# Shaping a nanobody against a DUF4258 protein

The target is a DUF4258 domain-containing protein from the Terrabacteria group, and the sequence used may be just one domain of it. The binder is a 117-residue nanobody.

Target sequence: MNMKTVKKALMTSKVTIGEHAKDRMAKRGYTRKDLISCIMTGSIVEHQIRKGKPCLLIEGQDLDELPIAMVIGHDLKPGYLKVVTVMPPLKGKFKRVI

Starting nanobody: QLQLVESGGGLVQAGGSLRLSCTASGSSSFMGWFRQGPGKEREFVAYIRSDGSRTYYADSVKGRFTISRDNAKNTLYLQMNSLKSEDTAVYYCAAFRVEGDIIIAVWGKGTRVTVSS

Folding the sequences together gives this model.
């Protein structure tokens, strides 16, 4: 899974917003438009494994050009990706390499 | 119901210019341009923030294409300069919304651009 695949899923209406991600958006003040902006402007920062499943940590910009990060993984539905969570970028953990 | 209508496509010689327009019939705050060349997958071209303050371009068009918007007219523009044969494609504008928990991409019908050598 790479950024081309993530952007293609967005363009073909195959990205879902997970319930945990919705909760974090409400608590942290991120909108659905910020998720779209994060994907369109984003780069992979880290490959992760969560509950035995591969995920991507992506960092991009929200609609105010502030840094935003998200975790995106495969959904149970074939061909779909799921936004697992959304957060501010982790301090000092990212290598900001393009 | 959101609808997008592109216009401004046509036949143009290499090195020439075209300006594309996309008018939205409903409320949208996130719009961009995409294109699909013959036998290729649809690819990102450019997007602009709703307030017009920030733009993003695919590397293949950077420096040649300029995206803009007029929020009063709910219209998105793409100025295409220094056109090359590889720019031949159907150009689409897109808007995004969420339906249930799925992010939905809404597309226009496209406008054809043909660049002759």
């Amino acid at each position: 899974m790479n950024m081309k695949t993530v952007k293609k899923a967005l363009m073909t209406s195959k990205v879902t917003i997970g319930e945990h991600a919705k909760d974090r958006m409400a608590k942290r003040g991120y909108t659905r438009k910020d998720l779209i902006s994060c994907i369109m402007t984003g780069s992979i920062v880290e490959h992760q494994i969560r509950k035995g499943k591969p995920c991507l940590l992506i960092e991009g910009q929200d609609l105010d050009e502030l840094p935003i990060a998200m975790v995106i993984g495969h959904d149970l539905k074939p061909g779909y990706l799921k936004v697992v969570t959304v957060m501010p970028p982790l301090k000092g953990k990212f290598k900001r390499v393009i | 119901q959101l609808q997008l209508v592109e216009s401004g496509g046509g036949l143009v010689q290499a090195g020439g210019s075209l300006r594309l327009s996309c008018t939205a019939s409903g409320s949208s705050s996130f719009m961009g341009w995409f294109r699909q060349g013959p036998g290729k997958e649809r690819e990102f071209v450019a997007y602009i923030r709703s307030d017009g303050s920030r733009t993003y371009y695919a590397d293949s068009v950077k420096g040649r294409f300029t995206i803009s918007r007029d929020n009063a007219k709910n219209t998105l523009y793409l100025q295409m300069n220094s056109l090359k044969s590889e720019d031949t494609a159907v150009y689409y504008c897109a808007a995004f919304r969420v339906e249930g928990d799925i992010i939905i991409a809404v597309w226009g019908k496209g406008t054809r651009v043909t660049v002759s050598s």

The site on the target includes a hydrophobic patch (L10, M11, I36 and M40), a strand running from V15 to I17, and a rim bearing K22, K33, L63, D64 and E65. Numbering is sequential along each chain and follows no antibody scheme. All structures and binding changes here are computed predictions, unconfirmed by measurement.

Each round makes one or more swaps in the parent, the best nanobody so far. A variant replaces the parent only if it is predicted to bind better.

## The rim and the target strand

Binder S50 has no steady contact, and G100 only grazes target K22. Is the S50D/G100N variant predicted to retain less affinity than the starting design?

No, it is predicted to hold more, and it becomes the parent. D50 forms a salt bridge with target K33, N100 has no lasting contact, and binder D101 now rests against target K22. The new charge pair is a plausible cause, though neither swap is tested alone.

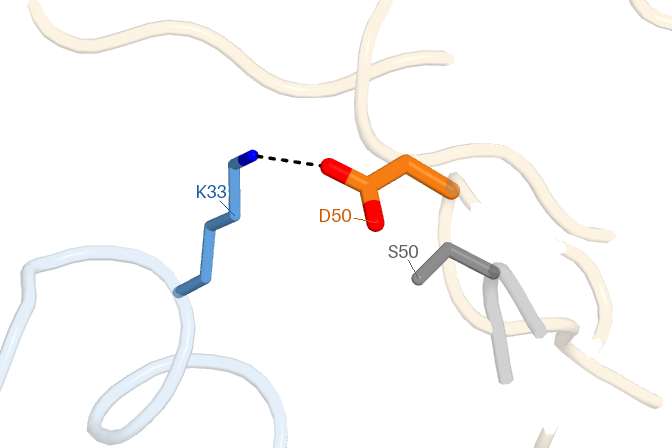
S50D beside target K33, with the old side chain in gray, the new one in orange and the target in blue. Only one of the repeated predictions is pictured each time, with dashes for its possible hydrogen bonds; the text follows the consensus of the predictions, so the two can differ.

Binder D50 pairs with target K33, while I103 nestles among target L10, V15, I17 and I36 and makes a backbone hydrogen bond with V15. Does D50Q/I103F favor binding or disfavor it?

It strongly disfavors it, in the prediction. Q50 loses the salt bridge, while F103 keeps the old contacts and also reaches target R32 and L35. The lost charge, a crowded pocket or both could be responsible.

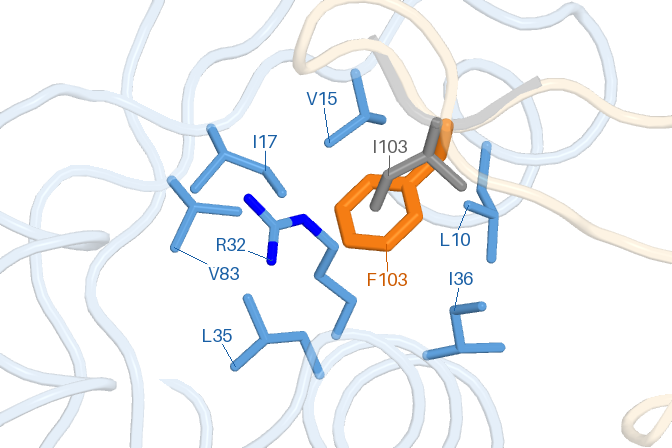
I103F among target L10, V15, I17, R32, L35 and I36.

Binder A105 lies against target M11, and its backbone hydrogen-bonds to target S13. Would the A105N variant outcompete the parent?

No, it is predicted to lose by a wide margin. N105 keeps both contacts and adds a hydrogen bond to the backbone of target M11, but binder Y47 loses its bond to target S37. A larger, polar side chain may fit poorly here and shift the nanobody.

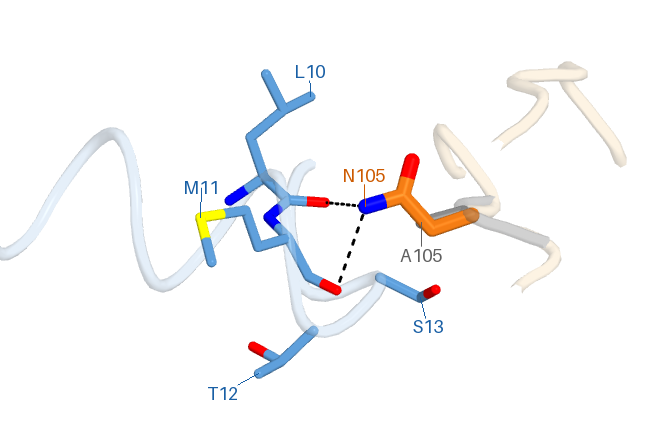
A105N beside target L10, M11, T12 and S13.

Binder I103 occupies the pocket lined by target L10, V15, I17 and I36. Is I103V a better binder, a worse one or an equivalent?

A worse binder, as modelled. V103 keeps the backbone bond to target V15 but no longer packs against that residue. Valine is one carbon smaller, so it probably leaves the pocket underfilled.

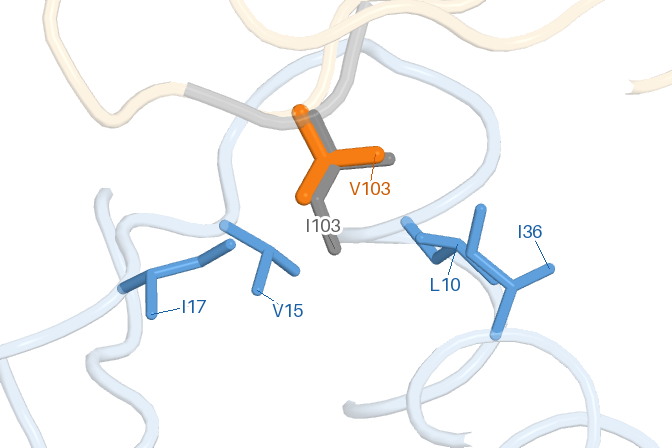
I103V among target L10, V15, I17 and I36.

Binder R49 forms a salt bridge with target D64 and a hydrogen bond with the backbone of target L63. Does the R49S variant retain less predicted affinity than the parent?

No, it is expected to retain about the same, and the parent stays. S49 makes no steady contact. Exposed polar interactions often gain little over contact with water, which may be why these seem dispensable.

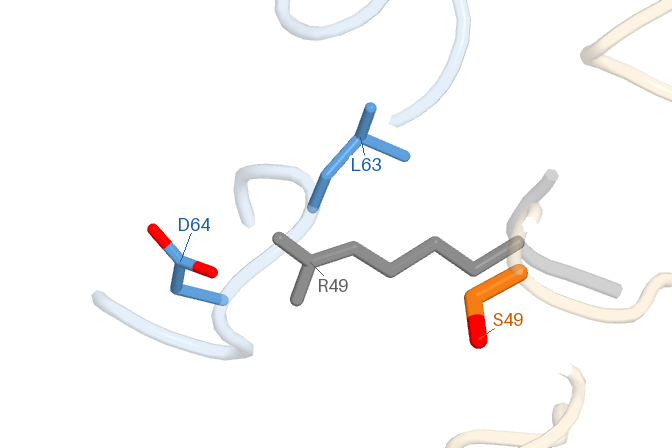
R49S near target L63 and D64.

Binder I104 only brushes target S13. Does I104S favor binding or disfavor it?

The prediction is that it disfavors it. S104 touches target S13 just as lightly, but binder I102 loses contact with target Y80. Isoleucine suits an extended backbone, so it may help hold this stretch in shape against the target strand.

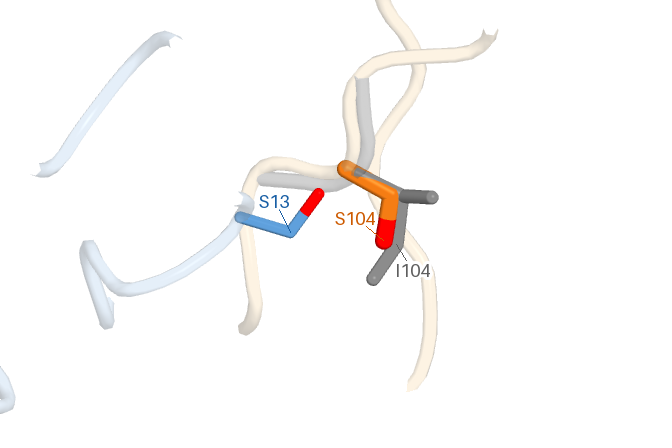
I104S next to target S13.

## The helix face, its flank and the hydrophobic patch

Binder S29 skims target K33, and R49 bonds with target L63 and D64. Would the S29Y/R49S variant outcompete the parent?

Plausibly not; they look evenly matched in the prediction, so neither swap is kept. Neither new residue has a steady partner. Elsewhere, binder E41 pairs with target K4 and binder R54 bonds to the backbone of target L63, while binder F34 leaves target M40. These shifts may cancel out.

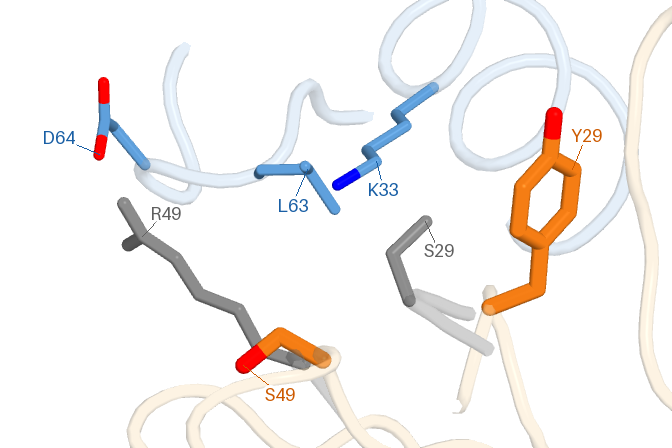
R49S and S29Y with target K33, L63 and D64.

Binder F30 leans on target I36, and R54 lies against target E65 in a salt bridge. How does F30I/R54S rate: better, worse or equivalent?

It is a better predicted binder and becomes the parent. I30 still meets target I36, and S54 hydrogen-bonds to the backbone of target L63. Isoleucine may fit the helix more neatly, or serine may sit more easily at the rim; the two effects cannot be separated.

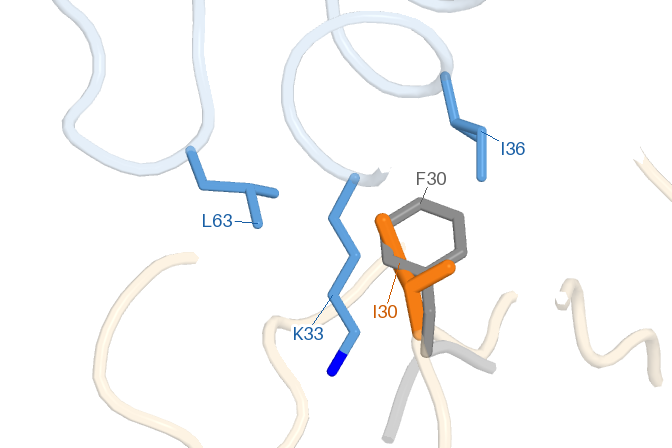
F30I with target K33, I36 and L63.

Binder F96 covers target L10, I36 and M40, and I103 fills the adjoining pocket by target V15 and I17. Is the F96Y/I103K variant expected to retain less affinity than the parent?

Yes, far less by prediction. The variant cannot be placed reliably on the target, so its contacts are unknown. Burying a lysine charge among hydrophobic residues is likely costly, and the tyrosine hydroxyl may add to the penalty.

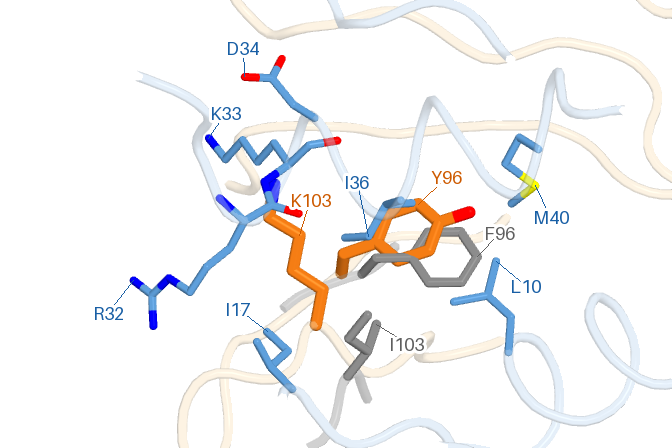
I103K and F96Y laid onto the parent's pose, with target L10, I17, I36 and M40 among the residues shown.

Binder D51 has no regular partner on the target. Does D51S favor binding or disfavor it?

Neither, it seems from the prediction, and the parent is unchanged. S51 also lacks a partner, although binder I30 now reaches target K33. A side chain that stays clear of the target presumably matters little alone.

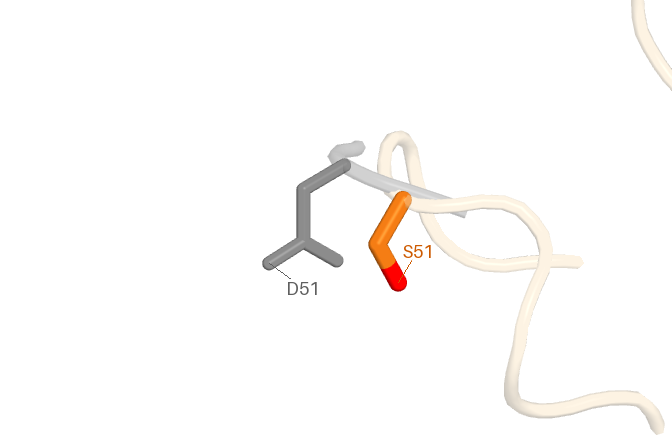
D51S, with no target residue near enough to be drawn.

Binder S29 and D51 have no steady contacts, while R49 touches target L63 and pairs with target D64. Would the S29Y/R49N/D51S variant outcompete the parent?

Yes, it is predicted to, and all three swaps carry forward. N49 hydrogen-bonds to the backbone of target L63, while Y29 and S51 remain unengaged. Binder I30 gains contact with target L63 as binder Y47 loses it. S29Y and D51S have each appeared in a neutral variant, which points toward R49N, but the gain could depend on the combination.

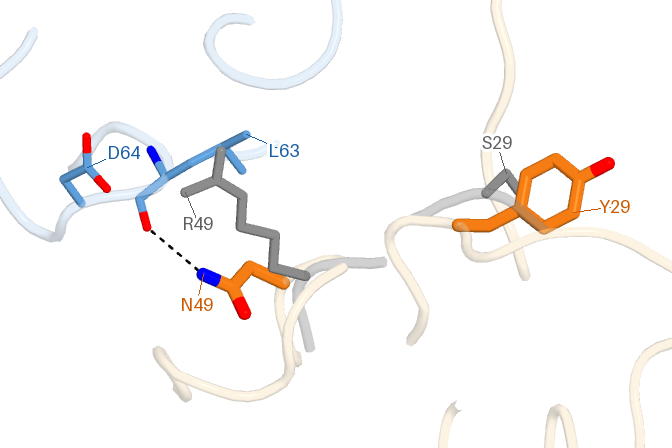
R49N and S29Y with target L63 and D64.

Binder F96 sits on target L10, I36 and M40, I103 fills the pocket beside the target strand, and I104 grazes target S13. Is F96W/I103T/I104H better, worse or equivalent?

It is a far worse binder by computation, with no trustworthy bound structure to inspect. Tryptophan may be too bulky and threonine too small and polar, while histidine removes an isoleucine that earlier seemed useful. No single swap can be blamed.

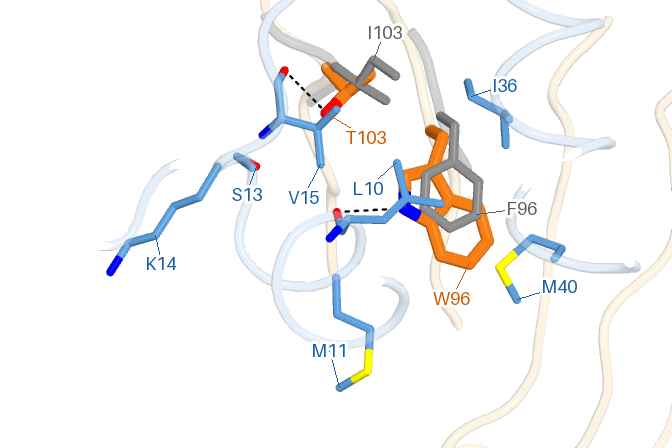
I103T and F96W with target L10, M11, V15, I36 and M40.

## Around target K33 and along the edges of the site

Binder I30 contacts target K33, I36 and L63, while Y47 lies across target S37, M40 and T41 and hydrogen-bonds to S37. Does the I30Y/Y47M variant retain less modelled affinity than the parent?

Yes, it is predicted to retain less. Y30 keeps the old contacts and adds target S37, and binder Y29 reaches target K33, but M47 touches only target M40. Losing the ring and hydroxyl at binder position 47 may outweigh those additions, though Y30 could also be at fault.

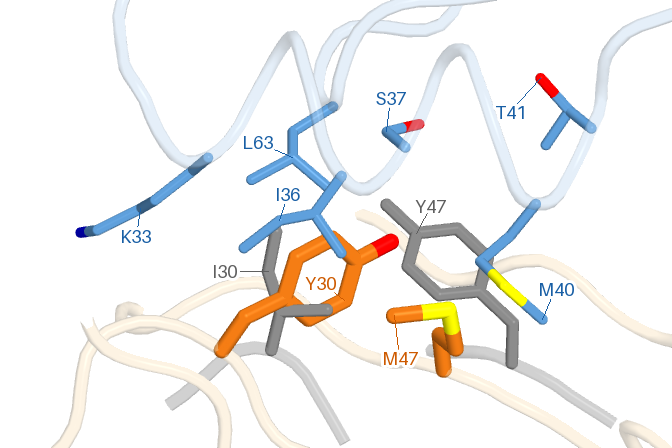
I30Y and Y47M against target K33, I36, S37, M40, T41 and L63.

Binder I30 touches target K33, I36 and L63, and D50 pairs with that same lysine. Binder D101 makes a backbone bond with target I17 and a salt bridge with target K22, close to the like charge of target E19. Does I30R/D50I/D101T favor binding or disfavor it?

It disfavors it, as computed. R30 leaves target L63 but gains salt bridges to target D34 and D64, plus hydrogen bonds to target S37 and the K33 backbone. I50 still touches target K33 and T101 keeps the backbone bond, yet both bridges to the lysines are gone. The arginine's new bonds apparently do not cover the combined cost.

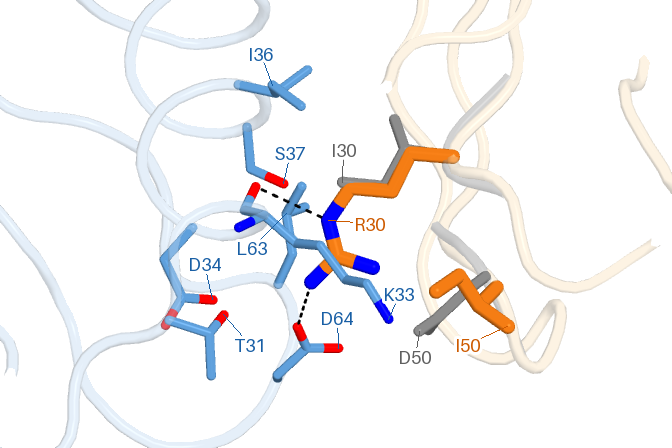
I30R and D50I with target K33, D34, I36, S37, L63 and D64.

Binder Y56 rests on target T41, V98 meets target I17 and R32, and D101 bonds with target I17 and K22. Would the Y56L/V98M/D101V variant outcompete the parent?

No, it is expected to lose heavily. L56 contacts target L63 and E65 instead, and M98 keeps the same partners. V101 holds the backbone bond and touches target T16 but gives up the salt bridge. Binder I30 loses target I36, and binder Y47 trades its bond to target S37 and contact with T41 for target I36 and L63. Together, these changes suggest a poorer seating on the helix.

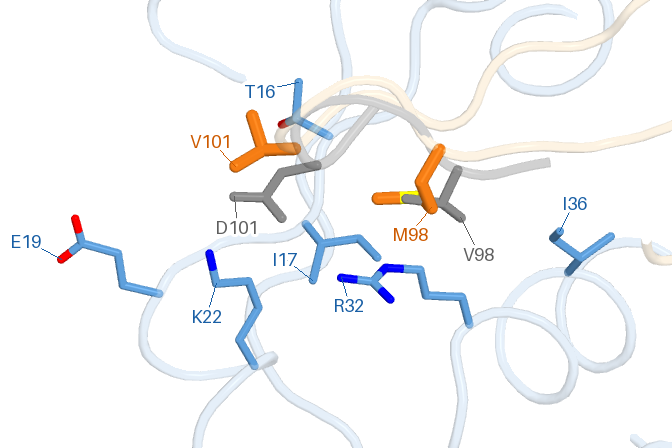
D101V and V98M with target T16, I17, E19, K22 and R32.

Binder S53 makes only glancing contact with target L63 and E65. Does S53T give a better binder, a worse one or an equivalent?

An equivalent, by prediction, so the parent stands. T53 has no persistent contact, and this peripheral position probably has room for the extra methyl group without benefiting from it.

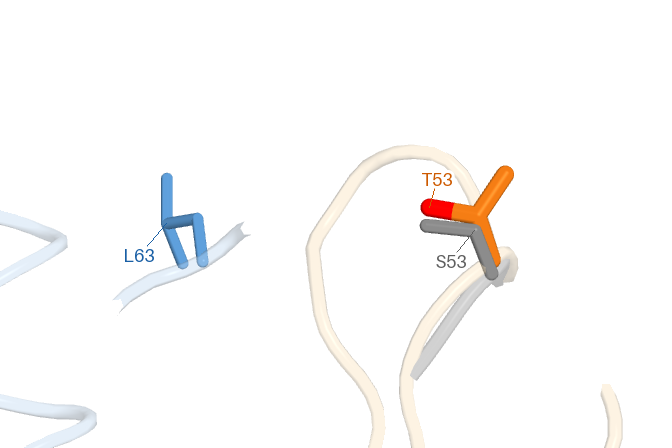
S53T near target L63.

Binder I30 sits between target K33, I36 and L63. Is the I30E variant predicted to retain less affinity than the parent?

Yes, its computed affinity is lower. E30 touches the same residues but forms no salt bridge with target K33, and binder Y47 loses its hydrogen bond to target S37. Despite the nearby lysine, this spot seems too hydrophobic for a carboxylate.

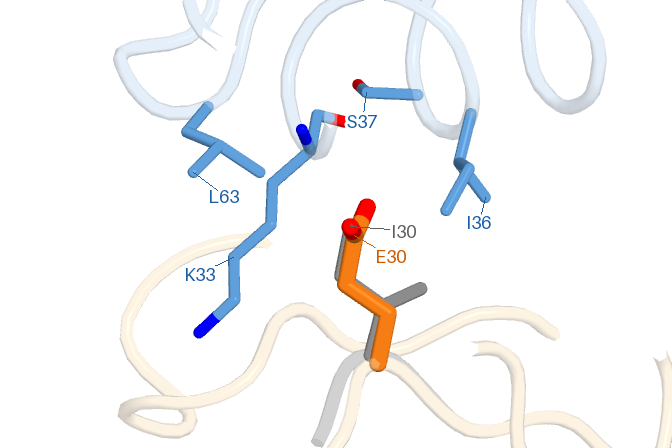
I30E with target K33, I36, S37 and L63.

Binder R97 has no steady contact with the target. Does R97Y favor binding or disfavor it?

It favors it, according to the prediction, and the swap is kept. Y97 only brushes target I36, so the contacts do not explain the gain. Tyrosine might steady the loop, or removing a positive charge might ease the approach to target R32 and K33.

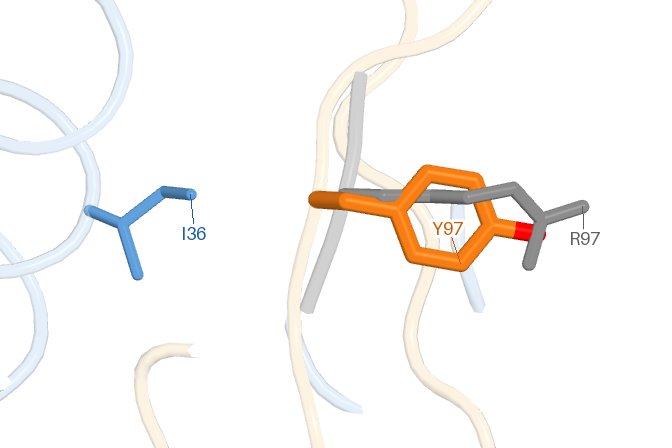
R97Y near target I36.

## The whole interface

The best design overall carries S29Y/F30I/R49N/S50D/D51S/R54S/R97Y/G100N. It is predicted to bind far better than the starting nanobody, and its interface is modelled with confidence.

Final nanobody: QLQLVESGGGLVQAGGSLRLSCTASGSSYIMGWFRQGPGKEREFVAYINDSGSSTYYADSVKGRFTISRDNAKNTLYLQMNSLKSEDTAVYYCAAFYVENDIIIAVWGKGTRVTVSS

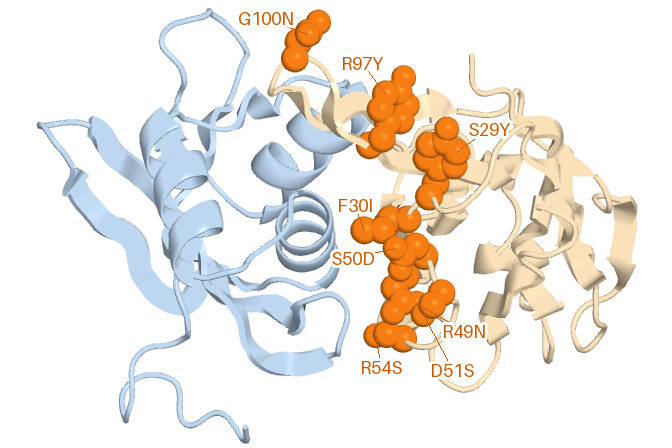
The final complex, with the target in pale blue, the binder in pale orange and the side chains that differ from the start as orange spheres.

The predictions favor a binder that pairs its backbone with the target strand and fits the hydrophobic patch closely. Binder D101 and I103 supply the backbone bonds to target I17 and V15. Isoleucine is the preferred pocket filler at 103: valine falls short, and variants carrying phenylalanine, lysine or threonine alongside other swaps fare far worse. Binder F34, F96, V98 and W107 complete the hydrophobic surface, supported by a small A105 and by I104, which seems to act indirectly.

Along the helix, the favored binder has a medium-sized hydrophobic residue at 30 and tyrosines at 47 and 56, with Y47 bonded to target S37. At the rim, it offers aspartates at 50 and 101 to target K33 and K22. Short polar side chains at binder positions 49 and 54 suffice near target L63 to E65, where arginine salt bridges appear unnecessary. Tyrosine is preferred to arginine at binder position 97, while 29, 51 and 53 tolerate the swaps tried.

The predictions argue against putting charge or extra bulk into the hydrophobic core, placing a charge at binder position 30, or giving up the acidic partners of the target's lysines. Extra contacts alone are a poor guide, since several variants gain them and still lose predicted affinity.